# Nanobody variants against a cystatin domain-containing protein

The target is a cystatin domain-containing protein from Cyprinoidei, the carps and their relatives. Its site combines hydrophobic strand residues, part of a helix and several loops carrying both charged and nonpolar side chains.

Target sequence: MTEVAGVCGVVAWTKVKPVTLEVIKICIEVRPQIEKMKEDNWKIYIPVVYSQIVKGMNYVVKVLVDEHGDGVCVHAMIKLPCNGGELSVTGIQFHKKFDDPLIHF

Starting nanobody (VHH) sequence: QLQLVESGGGLVQAGGSLRLSCTASGSVFSMGWFRQGPGKEREFVAWIILSTGSIYYADSVKGRFTISRDNAKNTLYLQMNSLKSEDTAVYYCAAHSWGGDGPGVWGKGTRVTVSS

Predicted starting complex, target first:
Amino acid sequence: MTEVAGVCGVVAWTKVKPVTLEVIKICIEVRPQIEKMKEDNWKIYIPVVYSQIVKGMNYVVKVLVDEHGDGVCVHAMIKLPCNGGELSVTGIQFHKKFDDPLIHF
Amino acid sequence: QLQLVESGGGLVQAGGSLRLSCTASGSVFSMGWFRQGPGKEREFVAWIILSTGSIYYADSVKGRFTISRDNAKNTLYLQMNSLKSEDTAVYYCAAHSWGGDGPGVWGKGTRVTVSS
């Protein structure tokens, strides 16, 4: 993804991409944070797609969690500090549908 | 847009086997199967992330169902062995493709009936 000509200072997010092994690892590492925020544990936790800030360390991810009904996904915002600090879940949307678009928030 | 076409559903005796197919009309990132039994909500069955090769199964089907793909035919398979009456459902293929916001796409479903 590239910046549009004539738009200054716009932070760009990549198009939605399939998870890599690295992004899956990030999602697994933050799983305890997400499950604590839900106050429950899932049997199914499958990172599927993501977007990130171009040349950045901020992610939005769709994770398939297979709750009953239509809301089988969560969307999570994740920040990865460059200095070796903790991965941080900065926001989460529960009960997302499989076909909901993945949009940073 | 992306289309998913399922096939292979039918009537099968308990303990038997059946193979479902899902053909995608374009490039996909990940694919898998959900199912909806009579009077039940749709539930997860199996998933593959094509970019990494990672494969996942619901606990209720582990060891009995196997997901696989044929890249030349752009087709995902679900081999279902040791079928039980509780496997009776409409099976839906689902996938993510290239796109700005990454919406998922559903197939129309194929019916599997397991008789005792």

All structures and outcomes here come from computational prediction of the interface, and none is measured. Numbering is sequential along each chain and follows no antibody scheme.

In the starting model, binder Trp47 lies against target Ile46, Val48, Leu64 and Phe98. The binder's first two recognition loops, CDR1 and CDR2, cover target Lys17 to Leu21, while CDR3 runs beside the target loop bearing Phe98. Each mutant is made from the parent sequence, meaning the best design so far, and compared with it.

## Thr52Lys

With Thr52Lys installed, the nanobody is predicted to be a far inferior binder. This CDR2 threonine rests on target Thr20 and Leu21, whereas the lysine meets target Gly69 in a different pose. A long, charged side chain probably fits poorly beside the leucine.

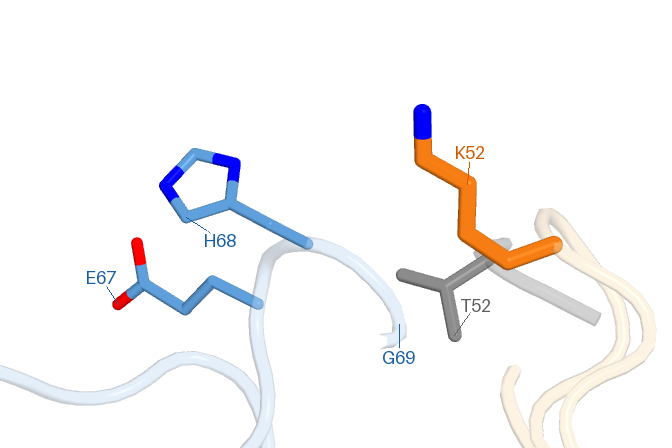
Thr52Lys near target Glu67, His68 and Gly69, with the old binder laid onto the new pose, the old side chain gray, the new one orange and target residues blue. In every panel, a dashed line is a polar contact in that particular model; the text counts only contacts that most of the models share.

## Gly100Tyr and Gly104Val

In the Gly100Tyr and Gly104Val mutant, the predicted interaction is greatly weakened. In the parent's CDR3, Gly100 grazes target Lys15 and Val16, and Gly104 grazes target Phe98 and Asp99. The mutant cannot be placed reliably. Added bulk may disturb the loop, but neither swap can be singled out.

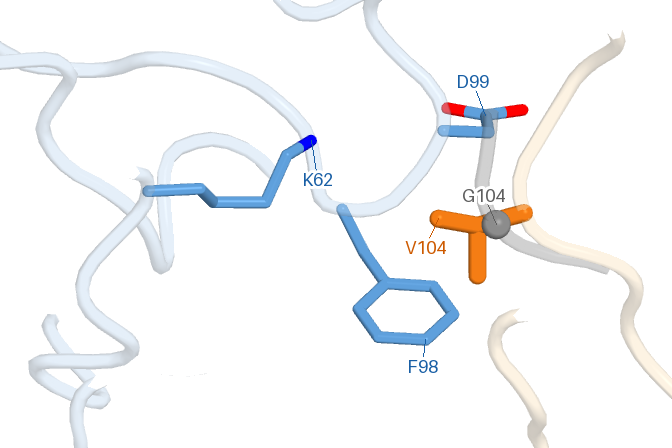
Gly104Val laid onto the earlier design's pose, beside target Lys62, Phe98 and Asp99.

## Asp101Glu

With Asp101Glu, predicted binding stays put, and the parent sequence is retained. The longer CDR3 side chain loses touch with target Ile103 but still meets Pro101. The hydrogen bond to target Leu102 survives, as suits a bond made by backbone atoms alone.

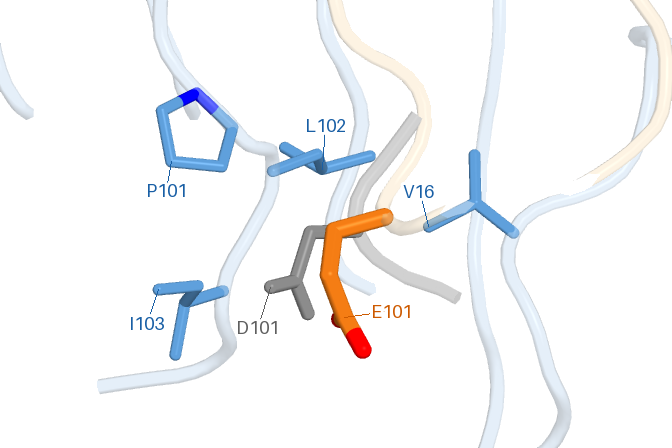
Asp101Glu with target Val16, Pro101, Leu102 and Ile103.

## Gly104Ala

With Gly104Ala installed, the nanobody is expected to prove a much poorer binder. Alanine presses on target Phe98 and Asp99, which glycine only brushes, and binder Asp101 loses its backbone bond to target Leu102. Even one methyl group may be enough to displace CDR3.

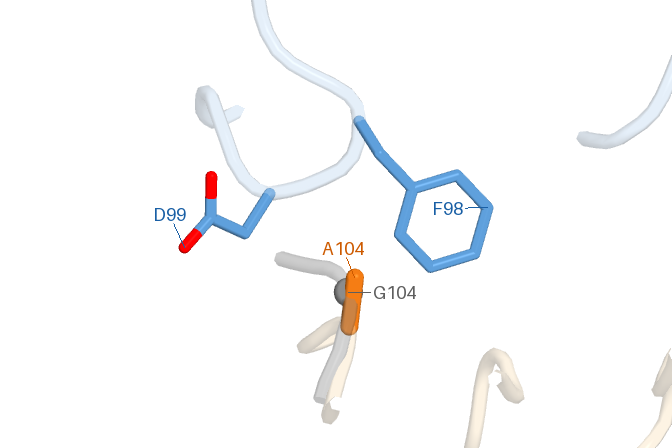
Gly104Ala beside target Phe98 and Asp99.

## Asp101Val

In the Asp101Val mutant, the predicted interaction is preserved, and the swap is not carried forward. Valine keeps the contact with target Pro101 but gives up Ile103 and the backbone bond to Leu102. Neither the charge nor that bond seems essential, so losing the bond probably does not explain Gly104Ala by itself.

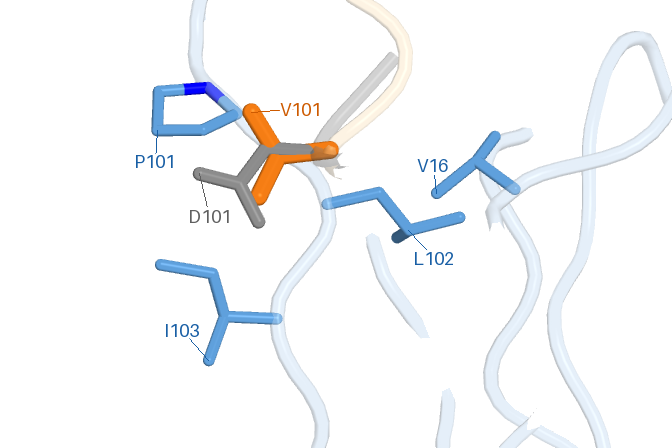
Asp101Val with target Val16, Pro101, Leu102 and Ile103.

## Ser30Gly, Trp98Glu and Gly100Ile

With Ser30Gly, Trp98Glu and Gly100Ile, predicted binding goes up, and this mutant becomes the parent sequence. The old residues touch the target only lightly: Ser30 of CDR1 at Val48, and Trp98 and Gly100 of CDR3 around Lys15 and Val16. None of their replacements makes a lasting contact.

Binder Ile49 gains target Ile46, while binder Asp101 lets go of target Pro101 and Leu102. Glutamate may suit the nearby positive charge of target Lys15, but the contacts do not clearly explain the gain or assign it to one swap.

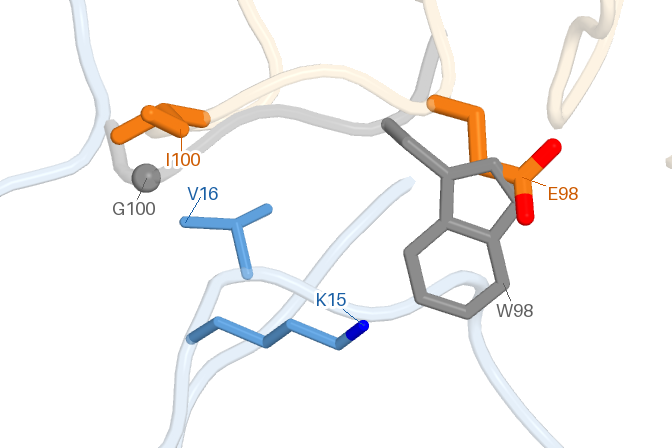
Trp98Glu and Gly100Ile near target Lys15 and Val16.

## Gly30Ser and Pro103Ala

With Gly30Ser and Pro103Ala installed, the nanobody is predicted to be a superior binder, and both swaps enter the parent sequence. The restored Ser30 brushes target Val48 again. In CDR3, Ala103 settles against target Asp99, where proline has no consistent partner.

Binder His96 and the Gly102 backbone gain hydrogen bonds to target Lys62, and the backbone bond to target Leu102 returns, though binder Glu41 leaves target Gly69. Removing the rigid proline plausibly lets CDR3 fit more closely, but the two swaps are not tested separately.

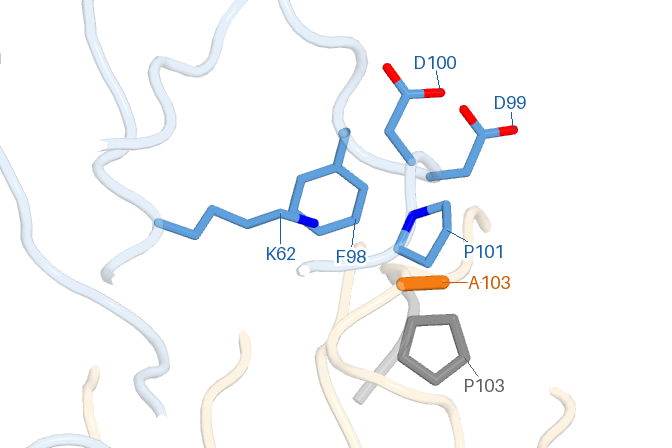
Pro103Ala with target Lys62 and Phe98 through Pro101.

## Tyr56Phe, Ala94Met and Gly102Ile

In the Tyr56Phe, Ala94Met and Gly102Ile mutant, the modelled interaction is sharply weakened. In the parent, Tyr56, just past CDR2, lies on target Ile46, Ala94 at the base of CDR3 meets target Phe98, and Gly102 bonds to target Lys62. No dependable pose emerges for the mutant. Crowding at 94 or 102 is plausible, but the cause is unresolved.

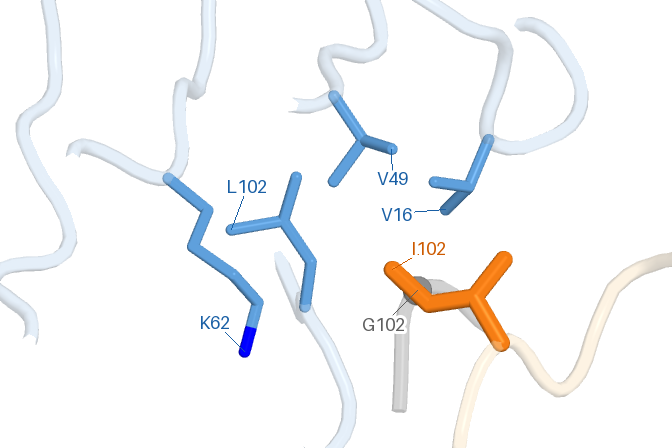
Gly102Ile with target Val16, Val49, Lys62 and Leu102.

## Ser30Tyr

With Ser30Tyr, predicted binding goes down steeply. Where serine just reaches target Val48, tyrosine lies against Pro18 and Val48 and hydrogen-bonds to the backbones of Val19 and Val48. The binder's framework also gains contacts, including a salt bridge from Asp59 to target Lys43.

However, binder Phe29 loses target Lys17 and Val49, and binder Ile49 loses target Val19. The large ring seems to win its contacts by displacing better-fitting neighbours.

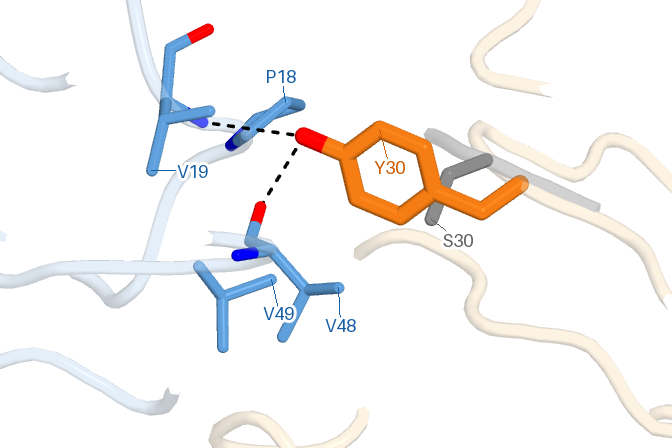
Ser30Tyr among target Pro18, Val19, Val48 and Val49.

## Gly104Lys

With Gly104Lys installed, the nanobody is predicted to be a far worse binder. In the current parent sequence, Gly104 shares a backbone hydrogen bond with target Phe98. The lysine mutant has no trustworthy pose, suggesting that any attraction to target Asp99 cannot offset a lack of room.

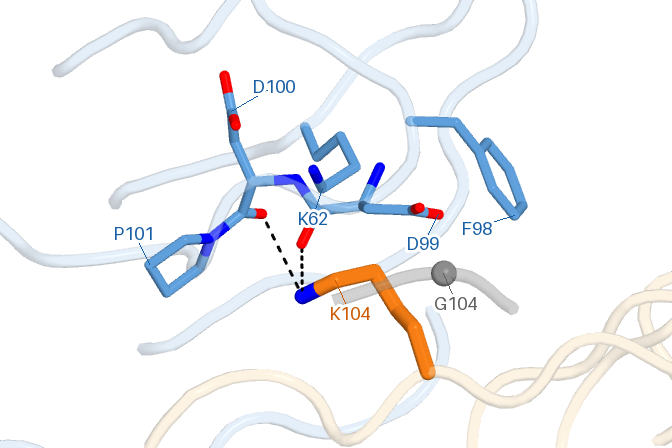
Gly104Lys with target Lys62 and Phe98 through Pro101.

## Ser51Glu, Ala94Val and Gly104Pro

In the Ser51Glu, Ala94Val and Gly104Pro mutant, the computed interaction is much weaker. Ser51 of CDR2 touches target Pro18 and bonds to the Val19 backbone, and glutamate does neither. Val94 still meets target Phe98. Pro104 leans on target Phe98 and Asp99, but the backbone bond is gone, perhaps because proline has no amide hydrogen. Binder Phe29 also loses target Lys17 and Val49, leaving several possible causes.

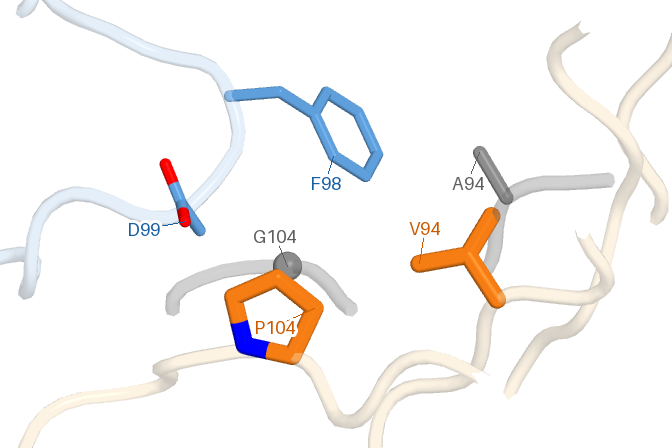
Gly104Pro and Ala94Val beside target Phe98 and Asp99.

## Ala94Ile and Gly104Pro

With Ala94Ile and Gly104Pro, expected binding falls a long way. Both original residues meet target Phe98, alanine by packing and glycine through its backbone, and the mutant's placement is uncertain. That target residue probably needs small neighbours, though each swap's share is unknown.

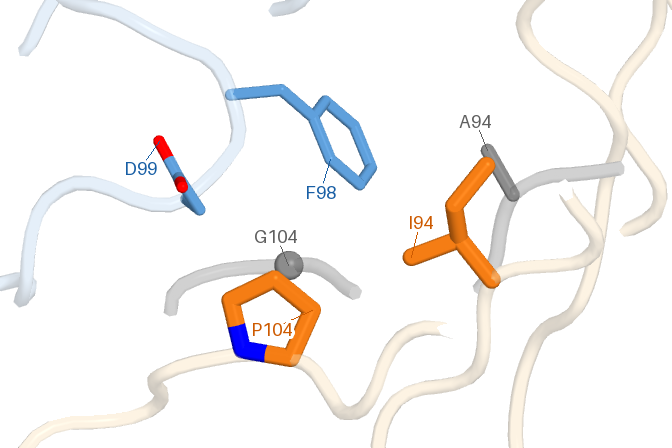
Gly104Pro and Ala94Ile beside target Phe98 and Asp99.

## Gly104Tyr

With Gly104Tyr installed, the nanobody is modelled as a greatly inferior binder. An aromatic ring might in principle stack on target Phe98, glycine's hydrogen-bonding partner, but no convincing pose results. The close approach of the two backbones likely leaves no space for it.

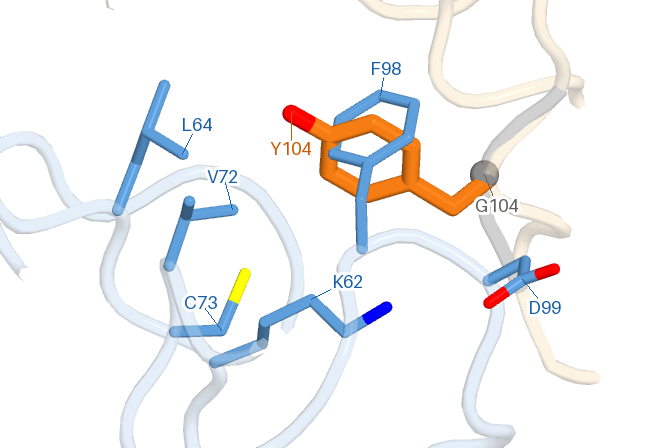
Gly104Tyr laid onto the earlier design's pose, with target Lys62, Leu64, Val72, Cys73, Phe98 and Asp99.

## Trp47Glu, Ser51Arg and Tyr56Ala

In the Trp47Glu, Ser51Arg and Tyr56Ala mutant, the predicted interaction is severely weakened. Trp47, just before CDR2, spans target Ile46, Val48, Leu64 and Phe98, while glutamate reaches only Ile46. Arg51 trades target Pro18 and Val19 for Thr20, and Ala56 stays on target Ile46. Replacing a broad ring with a charge on this hydrophobic patch is a likely cause, although that swap is not isolated.

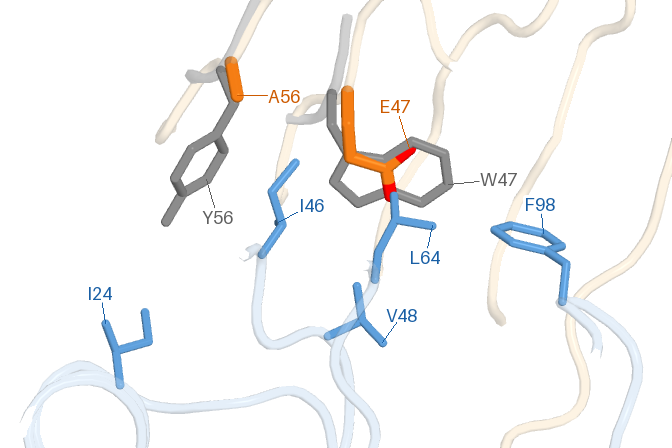
Trp47Glu and Tyr56Ala with target Ile24, Ile46, Val48, Leu64 and Phe98.

## Ser51Val

With Ser51Val, predicted binding stays about level, and the parent sequence keeps its serine. Valine only skims target Pro18 and Val19 and cannot make serine's side-chain hydrogen bond, while binder Thr52 loses target Thr20. That bond appears dispensable, unless the regained contact between binder Glu41 and target Gly69 compensates.

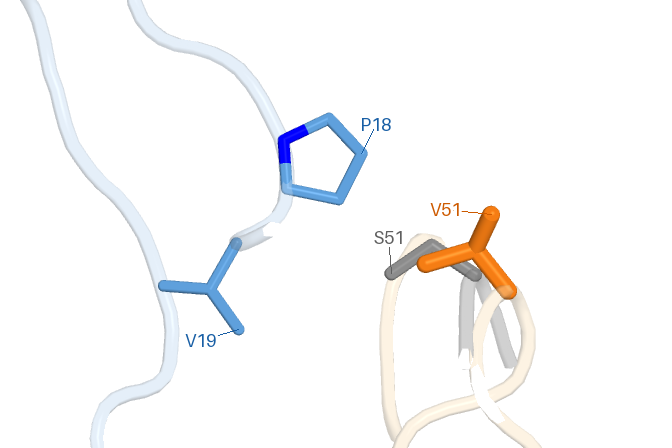
Ser51Val beside target Pro18 and Val19.

## Phe29Glu, Ser51Asn and Ser97Gly

With Phe29Glu, Ser51Asn and Ser97Gly installed, the nanobody is expected to be a far weaker binder. Phe29 of CDR1 covers target Lys17, Pro18 and Val49, but glutamate keeps only Pro18. Asn51 retains the bond to target Val19 without touching Pro18, and binder position 97 has no regular partner either way. The lost aromatic packing is the likeliest explanation, though the swaps come together.

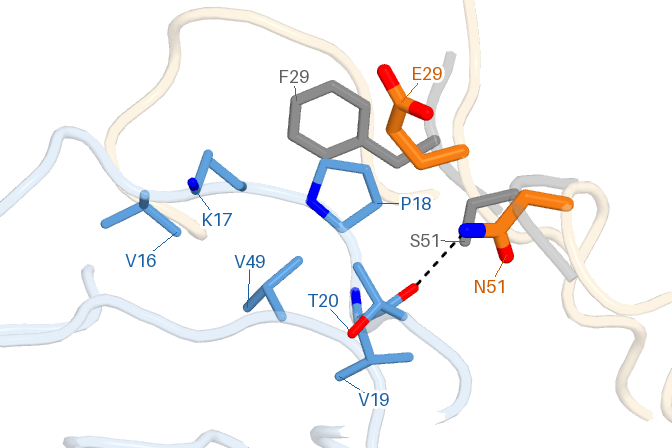
Phe29Glu and Ser51Asn with target Val16 through Thr20 and Val49.

## Ala103Leu, Gly104Val and Val105Asp

In the Ala103Leu, Gly104Val and Val105Asp mutant, the computed interaction is greatly weakened. In the parent's CDR3, Ala103 rests on target Asp99, Gly104 bonds to target Phe98, and Val105 grazes that same residue. The mutant yields no reliable pose. Losing Gly104 may be sufficient, though bulk at 103 or an acid near target Asp99 could contribute.

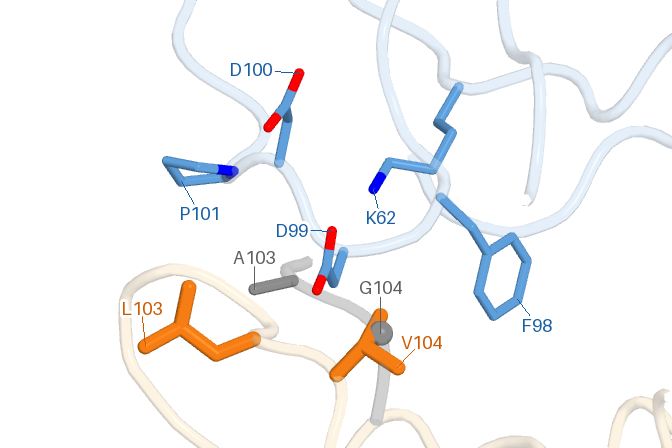
Ala103Leu and Gly104Val with target Lys62 and Phe98 through Pro101.

## Gly104Ser

With Gly104Ser, predicted binding goes down. Serine contacts target Phe98 and Asp99 and replaces glycine's backbone-to-backbone bond with its own bond to the Phe98 backbone. However, binder His96 and Gly102 lose their bonds to target Lys62, and binder Ala103 leaves target Asp99. Even this small side chain appears to shift the loop.

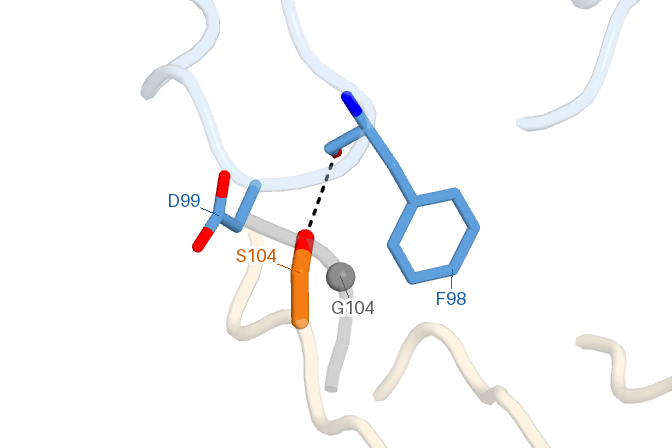
Gly104Ser beside target Phe98 and Asp99.

## Ser97Gly

With Ser97Gly installed alone, the nanobody is predicted to prove a superior binder, and the swap is kept. Neither residue at this CDR3 position holds a contact with the target, so direct contacts do not explain the gain. Glycine may let the loop bend more comfortably. The result also points to Phe29Glu, Ser51Asn or both as the problem in the earlier triple mutant.

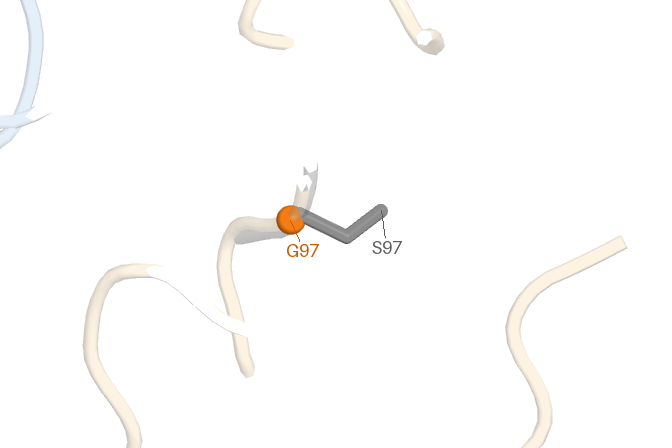
Ser97Gly, with no target residue close enough to be drawn.

## The design with Ser97Gly, Trp98Glu, Gly100Ile and Pro103Ala

The best design overall differs from the start by these four CDR3 swaps. It is predicted to bind far better, and its interface is modelled with confidence.

Final sequence: QLQLVESGGGLVQAGGSLRLSCTASGSVFSMGWFRQGPGKEREFVAWIILSTGSIYYADSVKGRFTISRDNAKNTLYLQMNSLKSEDTAVYYCAAHGEGIDGAGVWGKGTRVTVSS

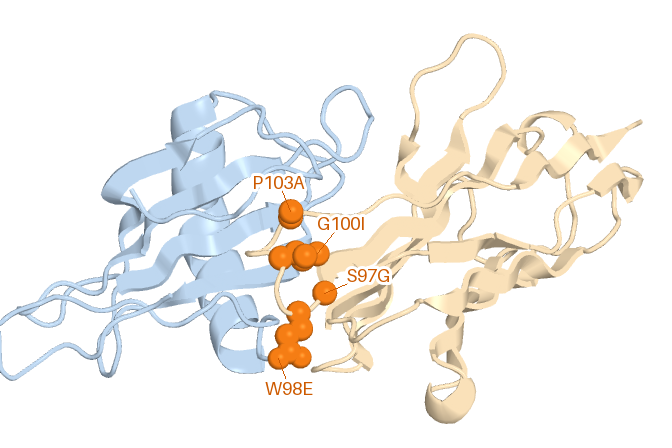
The whole final complex, with the target pale blue, the binder pale orange and the side chains that differ from the start as orange spheres.

## What this target wants from a binder

The predictions favor aromatic side chains over the target's hydrophobic surface. Binder Trp47 covers target Ile46, Val48, Leu64 and Phe98, supported by binder Phe44 and Tyr56, while binder Phe29 covers target Lys17, Pro18 and Val49. Modest side chains suit the neighbouring binder positions: Ser30, Thr52 against the target's helix, and serine or valine at 51.

In CDR3, they favor small residues and an accessible backbone. Binder Ala94 and Gly104 meet target Phe98, Ala103 rests on target Asp99, and His96 and Gly102 hydrogen-bond to target Lys62. Glycine is preferred to serine at 97, while 101 accepts aspartate, glutamate or valine in the starting design. The final model also has salt bridges from binder Glu98 to target Lys15 and from binder Arg42 to target Asp70, though neither is tested alone.

The predictions argue most clearly against replacing binder Gly104, and also against tyrosine at 30 and lysine at 52. Acids at 29 or 47 and larger residues at 94 or 102 look unfavorable too, although that evidence comes only from combined swaps.